# Fitting a nanobody to a LuxR-family regulator

How can a binder satisfy greasy side chains, charges of both signs and exposed backbone on a single surface? That is the problem posed by this site on a LuxR-family transcriptional regulator from Paenibacillus larvae, where helices lie beside stretches of loop. Every structure and outcome here is a prediction, and none rests on a binding measurement.

The target sequence is: MYTTALFEKLSERETKLLCLLACGYNDKEIAHQLFISRRRVGEIISNLKQKLDVSTRVGLGIIAYHLHLIELQDMKRKSQMASENES

The starting nanobody, 124 residues long, is: QVQLQESGGGLVQAGESLRLSCAASGGTFSNYSMGWFRQAPGKEREFVASIFWSGISRYAMDFVKGRFTISRDNSKNTLYLQMNSLKPEDTAVYYCAAIDRFGFSREPEEYDYWGQGTQVTVSS

Co-folded model of the target and the binder:
Amino acid sequence: MYTTALFEKLSERETKLLCLLACGYNDKEIAHQLFISRRRVGEIISNLKQKLDVSTRVGLGIIAYHLHLIELQDMKRKSQMASENES
Amino acid sequence: QVQLQESGGGLVQAGESLRLSCAASGGTFSNYSMGWFRQAPGKEREFVASIFWSGISRYAMDFVKGRFTISRDNSKNTLYLQMNSLKPEDTAVYYCAAIDRFGFSREPEEYDYWGQGTQVTVSS
């Protein structure tokens, strides 16, 4: 009930951004993947914190996991991508 | 790359129900979020419903609310659309589509893989 209500508040872009944030992507990487400005990323993150009643990015990540939007394997995926980009 | 094939369409009378299926092959089904779209003659392809990789779903609010249910069975690599209380205005070709795991979109241009479609015709 509570988790369903939280998910219904999220737009499509907010959902994808929250997933990427929870996987460890920084604002520059999120902006690149969503084809929006870094300023717009910051605005969406602030809105997510308000909608989900959390004050930190760590809190957003915990909520993403609680809502079943990501798995632990998804966080390892970001680490693999960073390695590929460095070479 | 995933390949998608719809089935379950046909001719029905208004008020009846149909269940559409979309079989997925050639990939890990759980790595995709999925959607159903439809296209009536002379109209643009329109969003019907979508379902996240984890099973969370959303619906078009205007014409499907309370009548259609999207679901998925990842063990069978199959997406479903249960359509109840069908109306003549639901007549269209119905398409299943797949997008990346965190893609969860109402926009057809965001989807990477598409089935060939199944015709649903609802007569009054």
């Amino acid at each position: 009930m509570y988790t369903t209500a939280l998910f219904e508040k999220l737009s499509e872009r907010e959902t994808k951004l929250l997933c990427l944030l929870a996987c460890g992507y920084n604002d520059k990487e999120i902006a690149h993947q969503l084809f929006i400005s870094r300023r717009r990323v910051g605005e969406i993150i602030s809105n997510l914190k308000q909608k989900l009643d959390v004050s930190t990015r760590v809190g957003l990540g915990i909520i993403a996991y609680h809502l079943h939007l990501i798995e632990l394997q998804d966080m390892k995926r970001k680490s693999q991508m960073a390695s590929e980009n460095e070479s | 790359q995933v390949q998608l094939q719809e089935s379950g369409g046909g001719l029905v009378q208004a008020g009846e129900s149909l269940r559409l299926s979309c079989a997925a092959s050639g990939g890990t089904f759980s790595n995709y979020s999925m959607g159903w779209f439809r296209q009536a003659p002379g109209k643009e392809r329109e969003f019907v419903a979508s379902i996240f990789w984890s099973g969370i779903s959303r619906y078009a609010m205007d014409f499907v609310k309370g009548r259609f249910t999207i679901s998925r069975d990842n063990s069978k690599n199959t997406l479903y659309l249960q359509m109840n209380s069908l109306k003549p205005e639901d007549t269209a070709v119905y398409y299943c589509a797949a997008i990346d795991r965190f893609g969860f979109s109402r926009e057809p241009e965001e989807y990477d893989y598409w089935g060939q479609g199944t015709q649903v015709t609802v007569s009054s």

Residues are numbered sequentially along each chain, not by an antibody scheme. The nanobody meets the target through its CDR2 and CDR3 loops. Each step alters the reference, meaning the best design so far, and is judged against it.

## CDR3 beside the target's lysine

What happens when the binder's Gly103 changes to Ser? The modelled interface improves. Glycine has no lasting contact with the target, whereas serine forms a hydrogen bond to the target's Lys16, which already pairs with the binder's Asp100. A small hydroxyl probably gives the lysine an extra partner at little cost in space. Ser103 joins the reference.

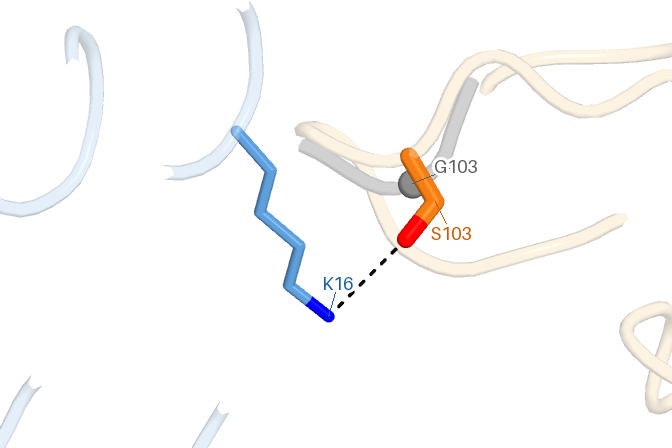
Gly103 to Ser beside the target's Lys16, with the old side chain in gray, the new one in orange and target residues in blue. Dashes in these pictures mark polar contacts in a single prediction; the discussion ignores those that don't recur across predictions.

What about taking the same position from Ser103 to Arg? This is predicted to be very damaging. The serine bonds to Lys16, but with arginine the nanobody cannot be placed reliably on the target. A long, positively charged side chain plausibly crowds the lysine and repels it. Ser103 stays.

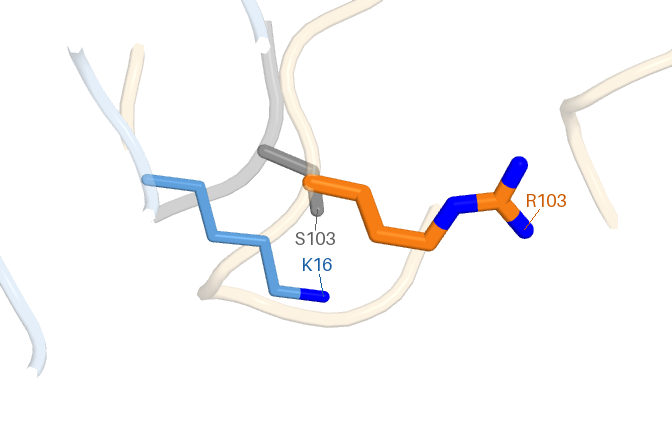
Ser103 to Arg near the target's Lys16.

## Backbone contacts and the edge of CDR3

How does the binder respond to Trp53 to Phe together with Arg58 to Gly, both in CDR2? The predicted effect is strongly negative. Trp53 lies against the target's Leu69, Ile70 and Glu71 and hydrogen bonds to the Leu69 backbone, while Arg58 bonds to the backbone of Phe7 and Leu10. Neither new residue has a side-chain donor, which may be why no trustworthy binding arrangement emerges. The separate costs are unknown, and the pair is dropped.

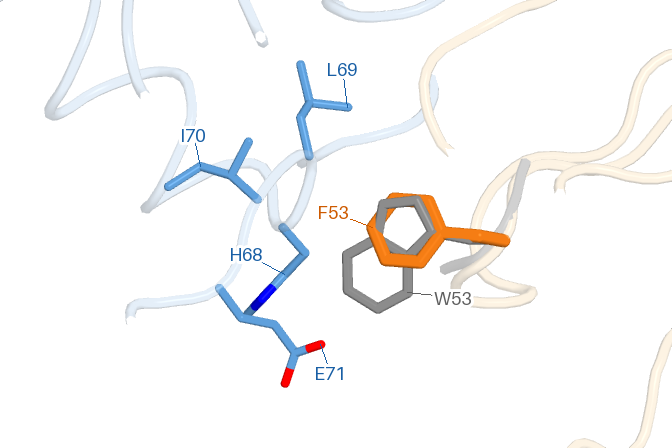
Trp53 to Phe, overlaid on the earlier design's pose, with target residues His68, Leu69, Ile70 and Glu71.

Does it matter if CDR3's Ser105 changes to Val? The modelled interface deteriorates sharply. Serine only grazes the target's Glu12, yet valine leaves the position of the whole binder uncertain. So light a contact does not explain the loss, though a branched side chain might disturb the loop's shape. Serine is retained.

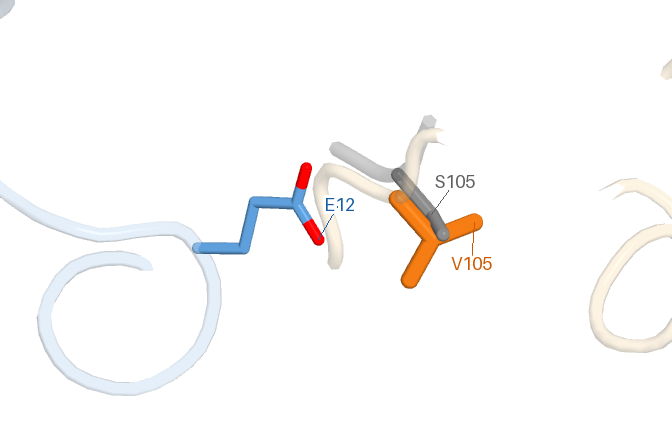
Ser105 to Val, superimposed on the earlier pose, near the target's Glu12.

## The nonpolar patch and its surroundings

What follows from Phe52 to Ser combined with Ile56 to Glu? The pair is predicted to impair binding severely. In the reference, the binder's Phe52 rests on the target's Thr15 and Leu69, and its Ile56 on Phe7. The variant has no convincing placement. Shrinking a ring and setting a charge beside a nonpolar surface could each be costly, and neither substitution is kept.

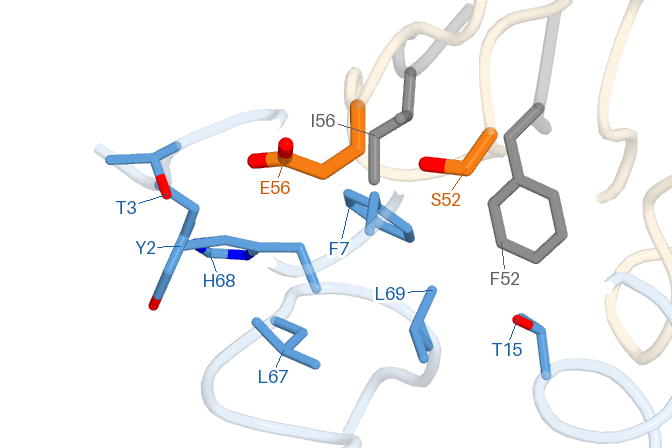
Ile56 to Glu and Phe52 to Ser, with target residues including Phe7, Thr15, Leu67, His68 and Leu69.

What does Ser105 to Lys do in CDR3? It is predicted to be very harmful. A lysine might seem a natural partner for the target's Glu12, which the serine brushes, but the model finds no dependable complex. A nearby opposite charge is apparently not enough, and the reference stands.

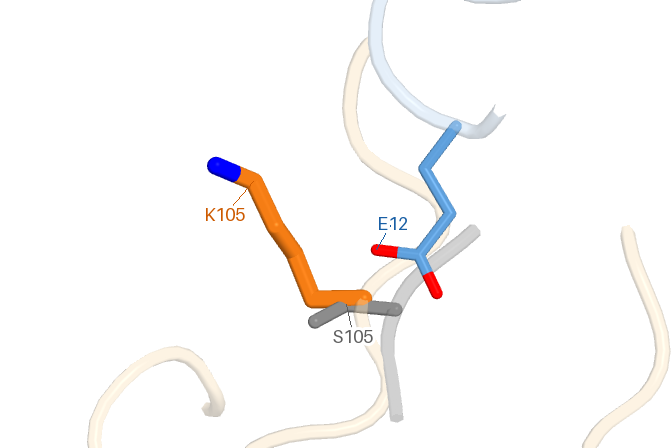
Ser105 to Lys, laid over the earlier pose, beside the target's Glu12.

Where does Arg58 to Tyr lead? The predicted effect is negative. Tyrosine keeps the hydrogen bond to the target's Phe7 backbone and leans on that residue, but loses the bond to Leu10. The binder's Phe104 also gains contact with Glu12 and Thr15. The added packing seems not to repay the loss of arginine's ability to bridge backbone groups, so Arg58 remains.

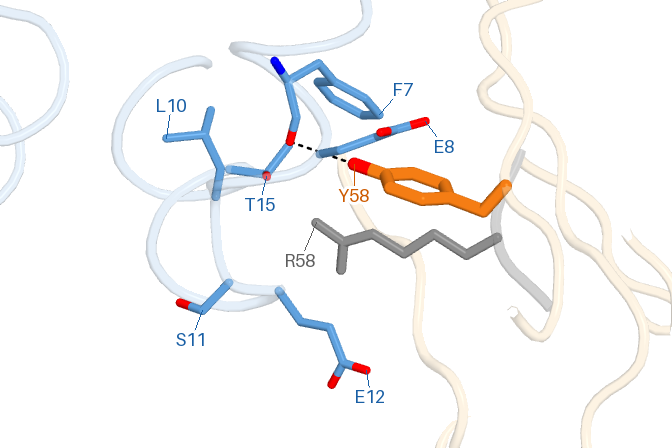
Arg58 to Tyr, with target residues including Phe7, Leu10, Glu12 and Thr15.

How do Ile56 to Gln in CDR2 and Phe104 to Leu in CDR3 fare together? They are predicted to be highly advantageous. Both positions touch the target's Phe7 before and after, and glutamine adds a hydrogen bond to the Leu67 backbone. Its carbon stem can pack while its neutral amide bonds, and leucine may fit Phe7 more comfortably than a ring does. Neither is tested alone, so the credit belongs to the pair, and both enter the reference.

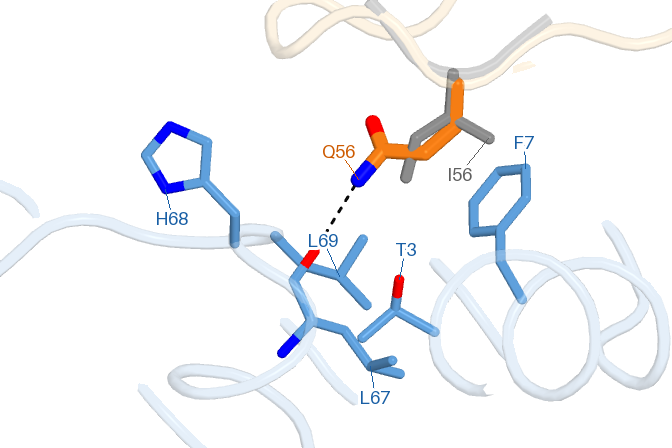
Ile56 to Gln, with target residues including Phe7, Leu67, His68 and Leu69.

## CDR3 and its CDR2 neighbours

On this new reference, what comes of Ser105 to Met? The modelled interface deteriorates greatly. Serine's faint touch on the target's Glu12 gives way to a complex that cannot be modelled with confidence. Methionine is flexible and uncharged, so branching or charge alone cannot explain the losses at this position; size may matter. Ser105 is kept.

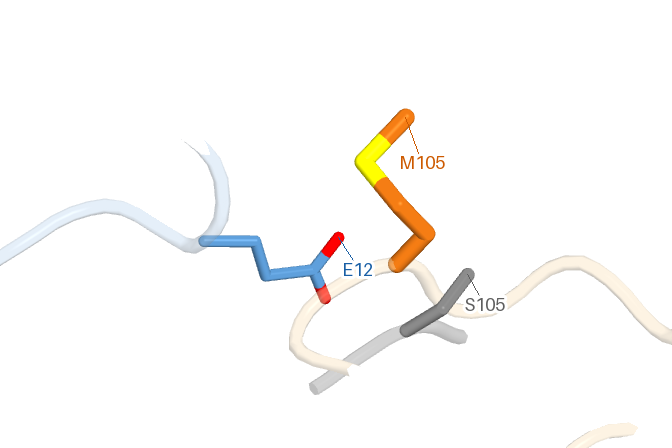
Ser105 to Met, placed on the earlier pose, near the target's Glu12.

And if Ser54 changes to Gly along with Ser105 to Thr? The combination is predicted to be very damaging, and is set aside. The binder's Ser54 hydrogen bonds to the backbone of the target's His68, and Ser105 skims Glu12. Glycine removes a hydroxyl and threonine adds a branch. Either could account for the lack of a credible pose.

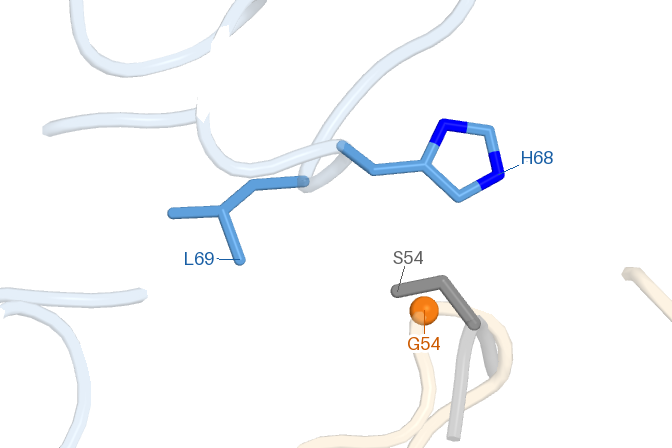
Ser54 to Gly, overlaid on the earlier pose, with the target's His68 and Leu69.

What is the effect of Phe102 to Trp with Ser103 to Tyr? It is predicted to be strongly negative. The binder's Phe102 nestles against the target's Cys19, Cys23, Ile70 and Asp74, next to the bond from Ser103 to Lys16. With both enlarged, the nanobody has no clear seat, perhaps because this region lacks room. The reference is unchanged.

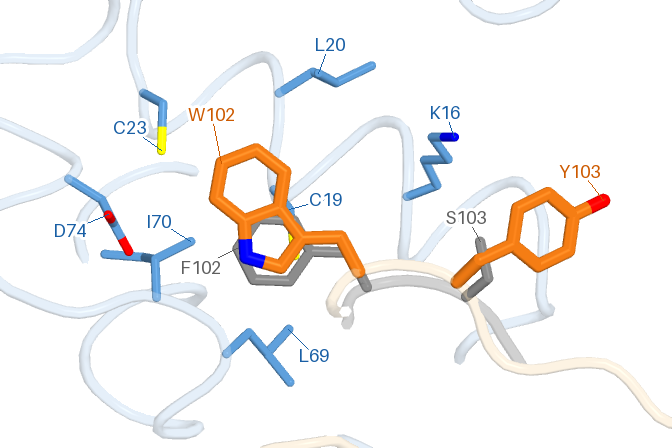
Phe102 to Trp and Ser103 to Tyr, with target residues including Lys16, Cys19, Cys23, Ile70 and Asp74.

How does Arg58 to Leu play out alongside Ser105 to His? The pair is predicted to impair binding greatly. Histidine turns a marginal contact with the target's Glu12 into packing and a hydrogen bond. Leucine, however, has no lasting contact, whereas Arg58 now rests on Phe7 as well as bonding to the Phe7 and Leu10 backbone. The binder's Phe52 also loses the contact with Cys19 that it has in this reference. A local gain can thus accompany an overall loss, and neither substitution carries forward.

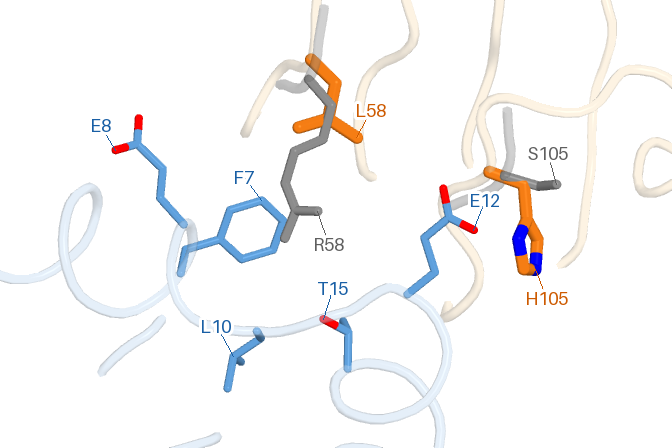
Arg58 to Leu and Ser105 to His, with target residues including Phe7, Leu10 and Glu12.

What results from Arg58 to Glu plus Ser105 to Pro? This is predicted to be very harmful, with no reliable arrangement of the chains. Glutamate cannot donate arginine's hydrogen bonds to the target's Phe7 and Leu10 backbone, and proline may constrain CDR3 where serine grazes Glu12. Their effects cannot be separated, and both are discarded.

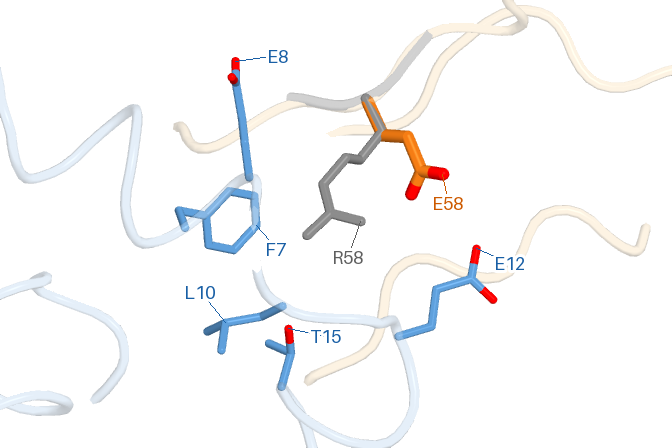
Arg58 to Glu, superimposed on the earlier pose, with target residues including Phe7, Glu8 and Leu10.

How does CDR3 take Ser103 to Pro with Ser105 to Arg? The modelled interface deteriorates sharply, and the binder's placement becomes uncertain. Proline lacks the hydroxyl that bonds to the target's Lys16, while arginine puts bulk where serine just reaches Glu12. Either might unsettle the loop, so both serines stay.

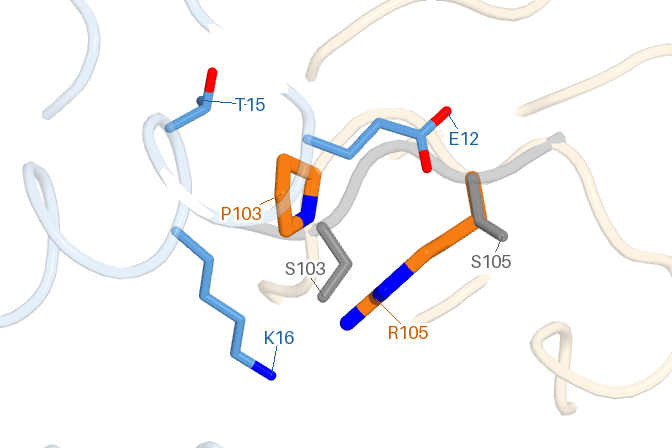
Ser103 to Pro and Ser105 to Arg, with the target's Glu12, Thr15 and Lys16.

## CDR2 between helix and loop

What happens on changing the binder's Phe52 to Met? The predicted effect is strongly negative. Phenylalanine spans the target's Thr15, Cys19 and Leu69. Methionine keeps Thr15 and Leu69 but trades Cys19 for Phe7. Being nonpolar seems insufficient here, and a broad, rigid ring probably fills the space better. Phe52 is retained.

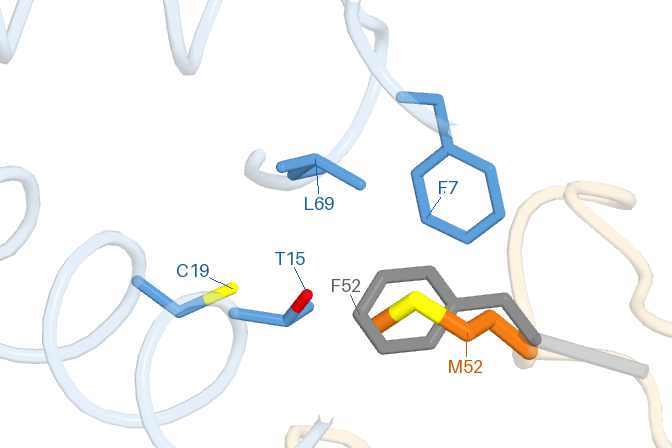
Phe52 to Met among the target's Phe7, Thr15, Cys19 and Leu69.

And what of Phe52 to Asn? It is predicted to be very damaging. The small polar side chain loses the target's Thr15 and Cys19 and hardly reaches Leu69. Elsewhere, the binder's Arg106 gains a salt bridge to Glu12, and its Arg101 settles against Asp74 but nears the like-charged Arg77. Losing the ring's packing is again the likely cause, and the reference holds.

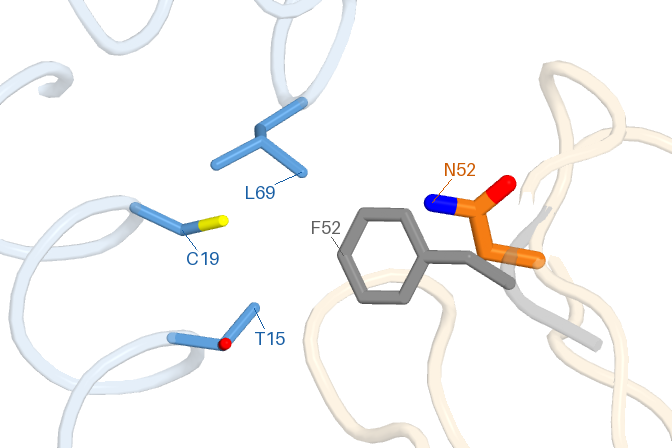
Phe52 to Asn, with the target's Thr15, Cys19 and Leu69.

## What this target asks of a binder

The best design carries Gly103 to Ser, Ile56 to Gln and Phe104 to Leu. Its predicted interface is far better than the starting one, although modelled with only moderate confidence.

Its sequence is: QVQLQESGGGLVQAGESLRLSCAASGGTFSNYSMGWFRQAPGKEREFVASIFWSGQSRYAMDFVKGRFTISRDNSKNTLYLQMNSLKPEDTAVYYCAAIDRFSLSREPEEYDYWGQGTQVTVSS

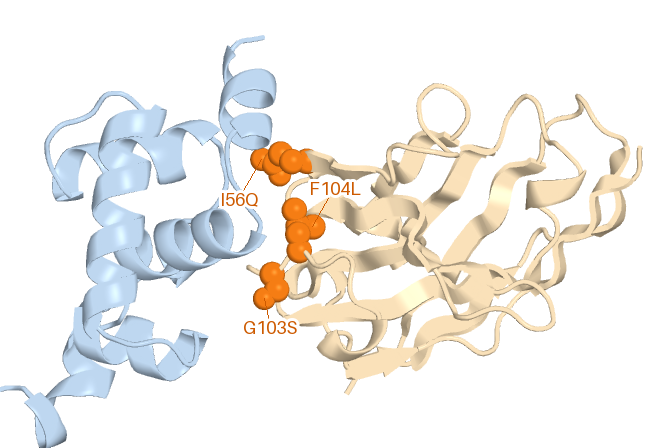
The final complex, with the target in pale blue, the binder in pale orange and the side chains that differ from the start as orange spheres.

In CDR2, the predictions favor an aromatic Phe52 across the target's Thr15, Cys19 and Leu69, and Arg58 bonding to the Phe7 and Leu10 backbone. Trp53, Ser54 and Gln56 offer hydrogen bonds to the target's backbone at Leu69, His68 and Leu67 respectively, though each is varied only in a pair. Gln56 is favored together with CDR3's Leu104, both resting on Phe7.

In CDR3, they favor a small hydroxyl at 103 facing the target's Lys16, and serine at 105 despite its slight contact. The design also keeps Phe102 against Cys19, Cys23 and Ile70, and the backbone of Arg106 bonded to Glu12. Asp100 pairs with Lys16, and Arg101 with Glu71 and Asp74, but neither is varied.

The predictions argue against giving up the ring at 52 or the arginine at 58, placing a bulky positive side chain at 103, enlarging 102 and 103 together, or growing the side chain at 105 to reach the target's Glu12.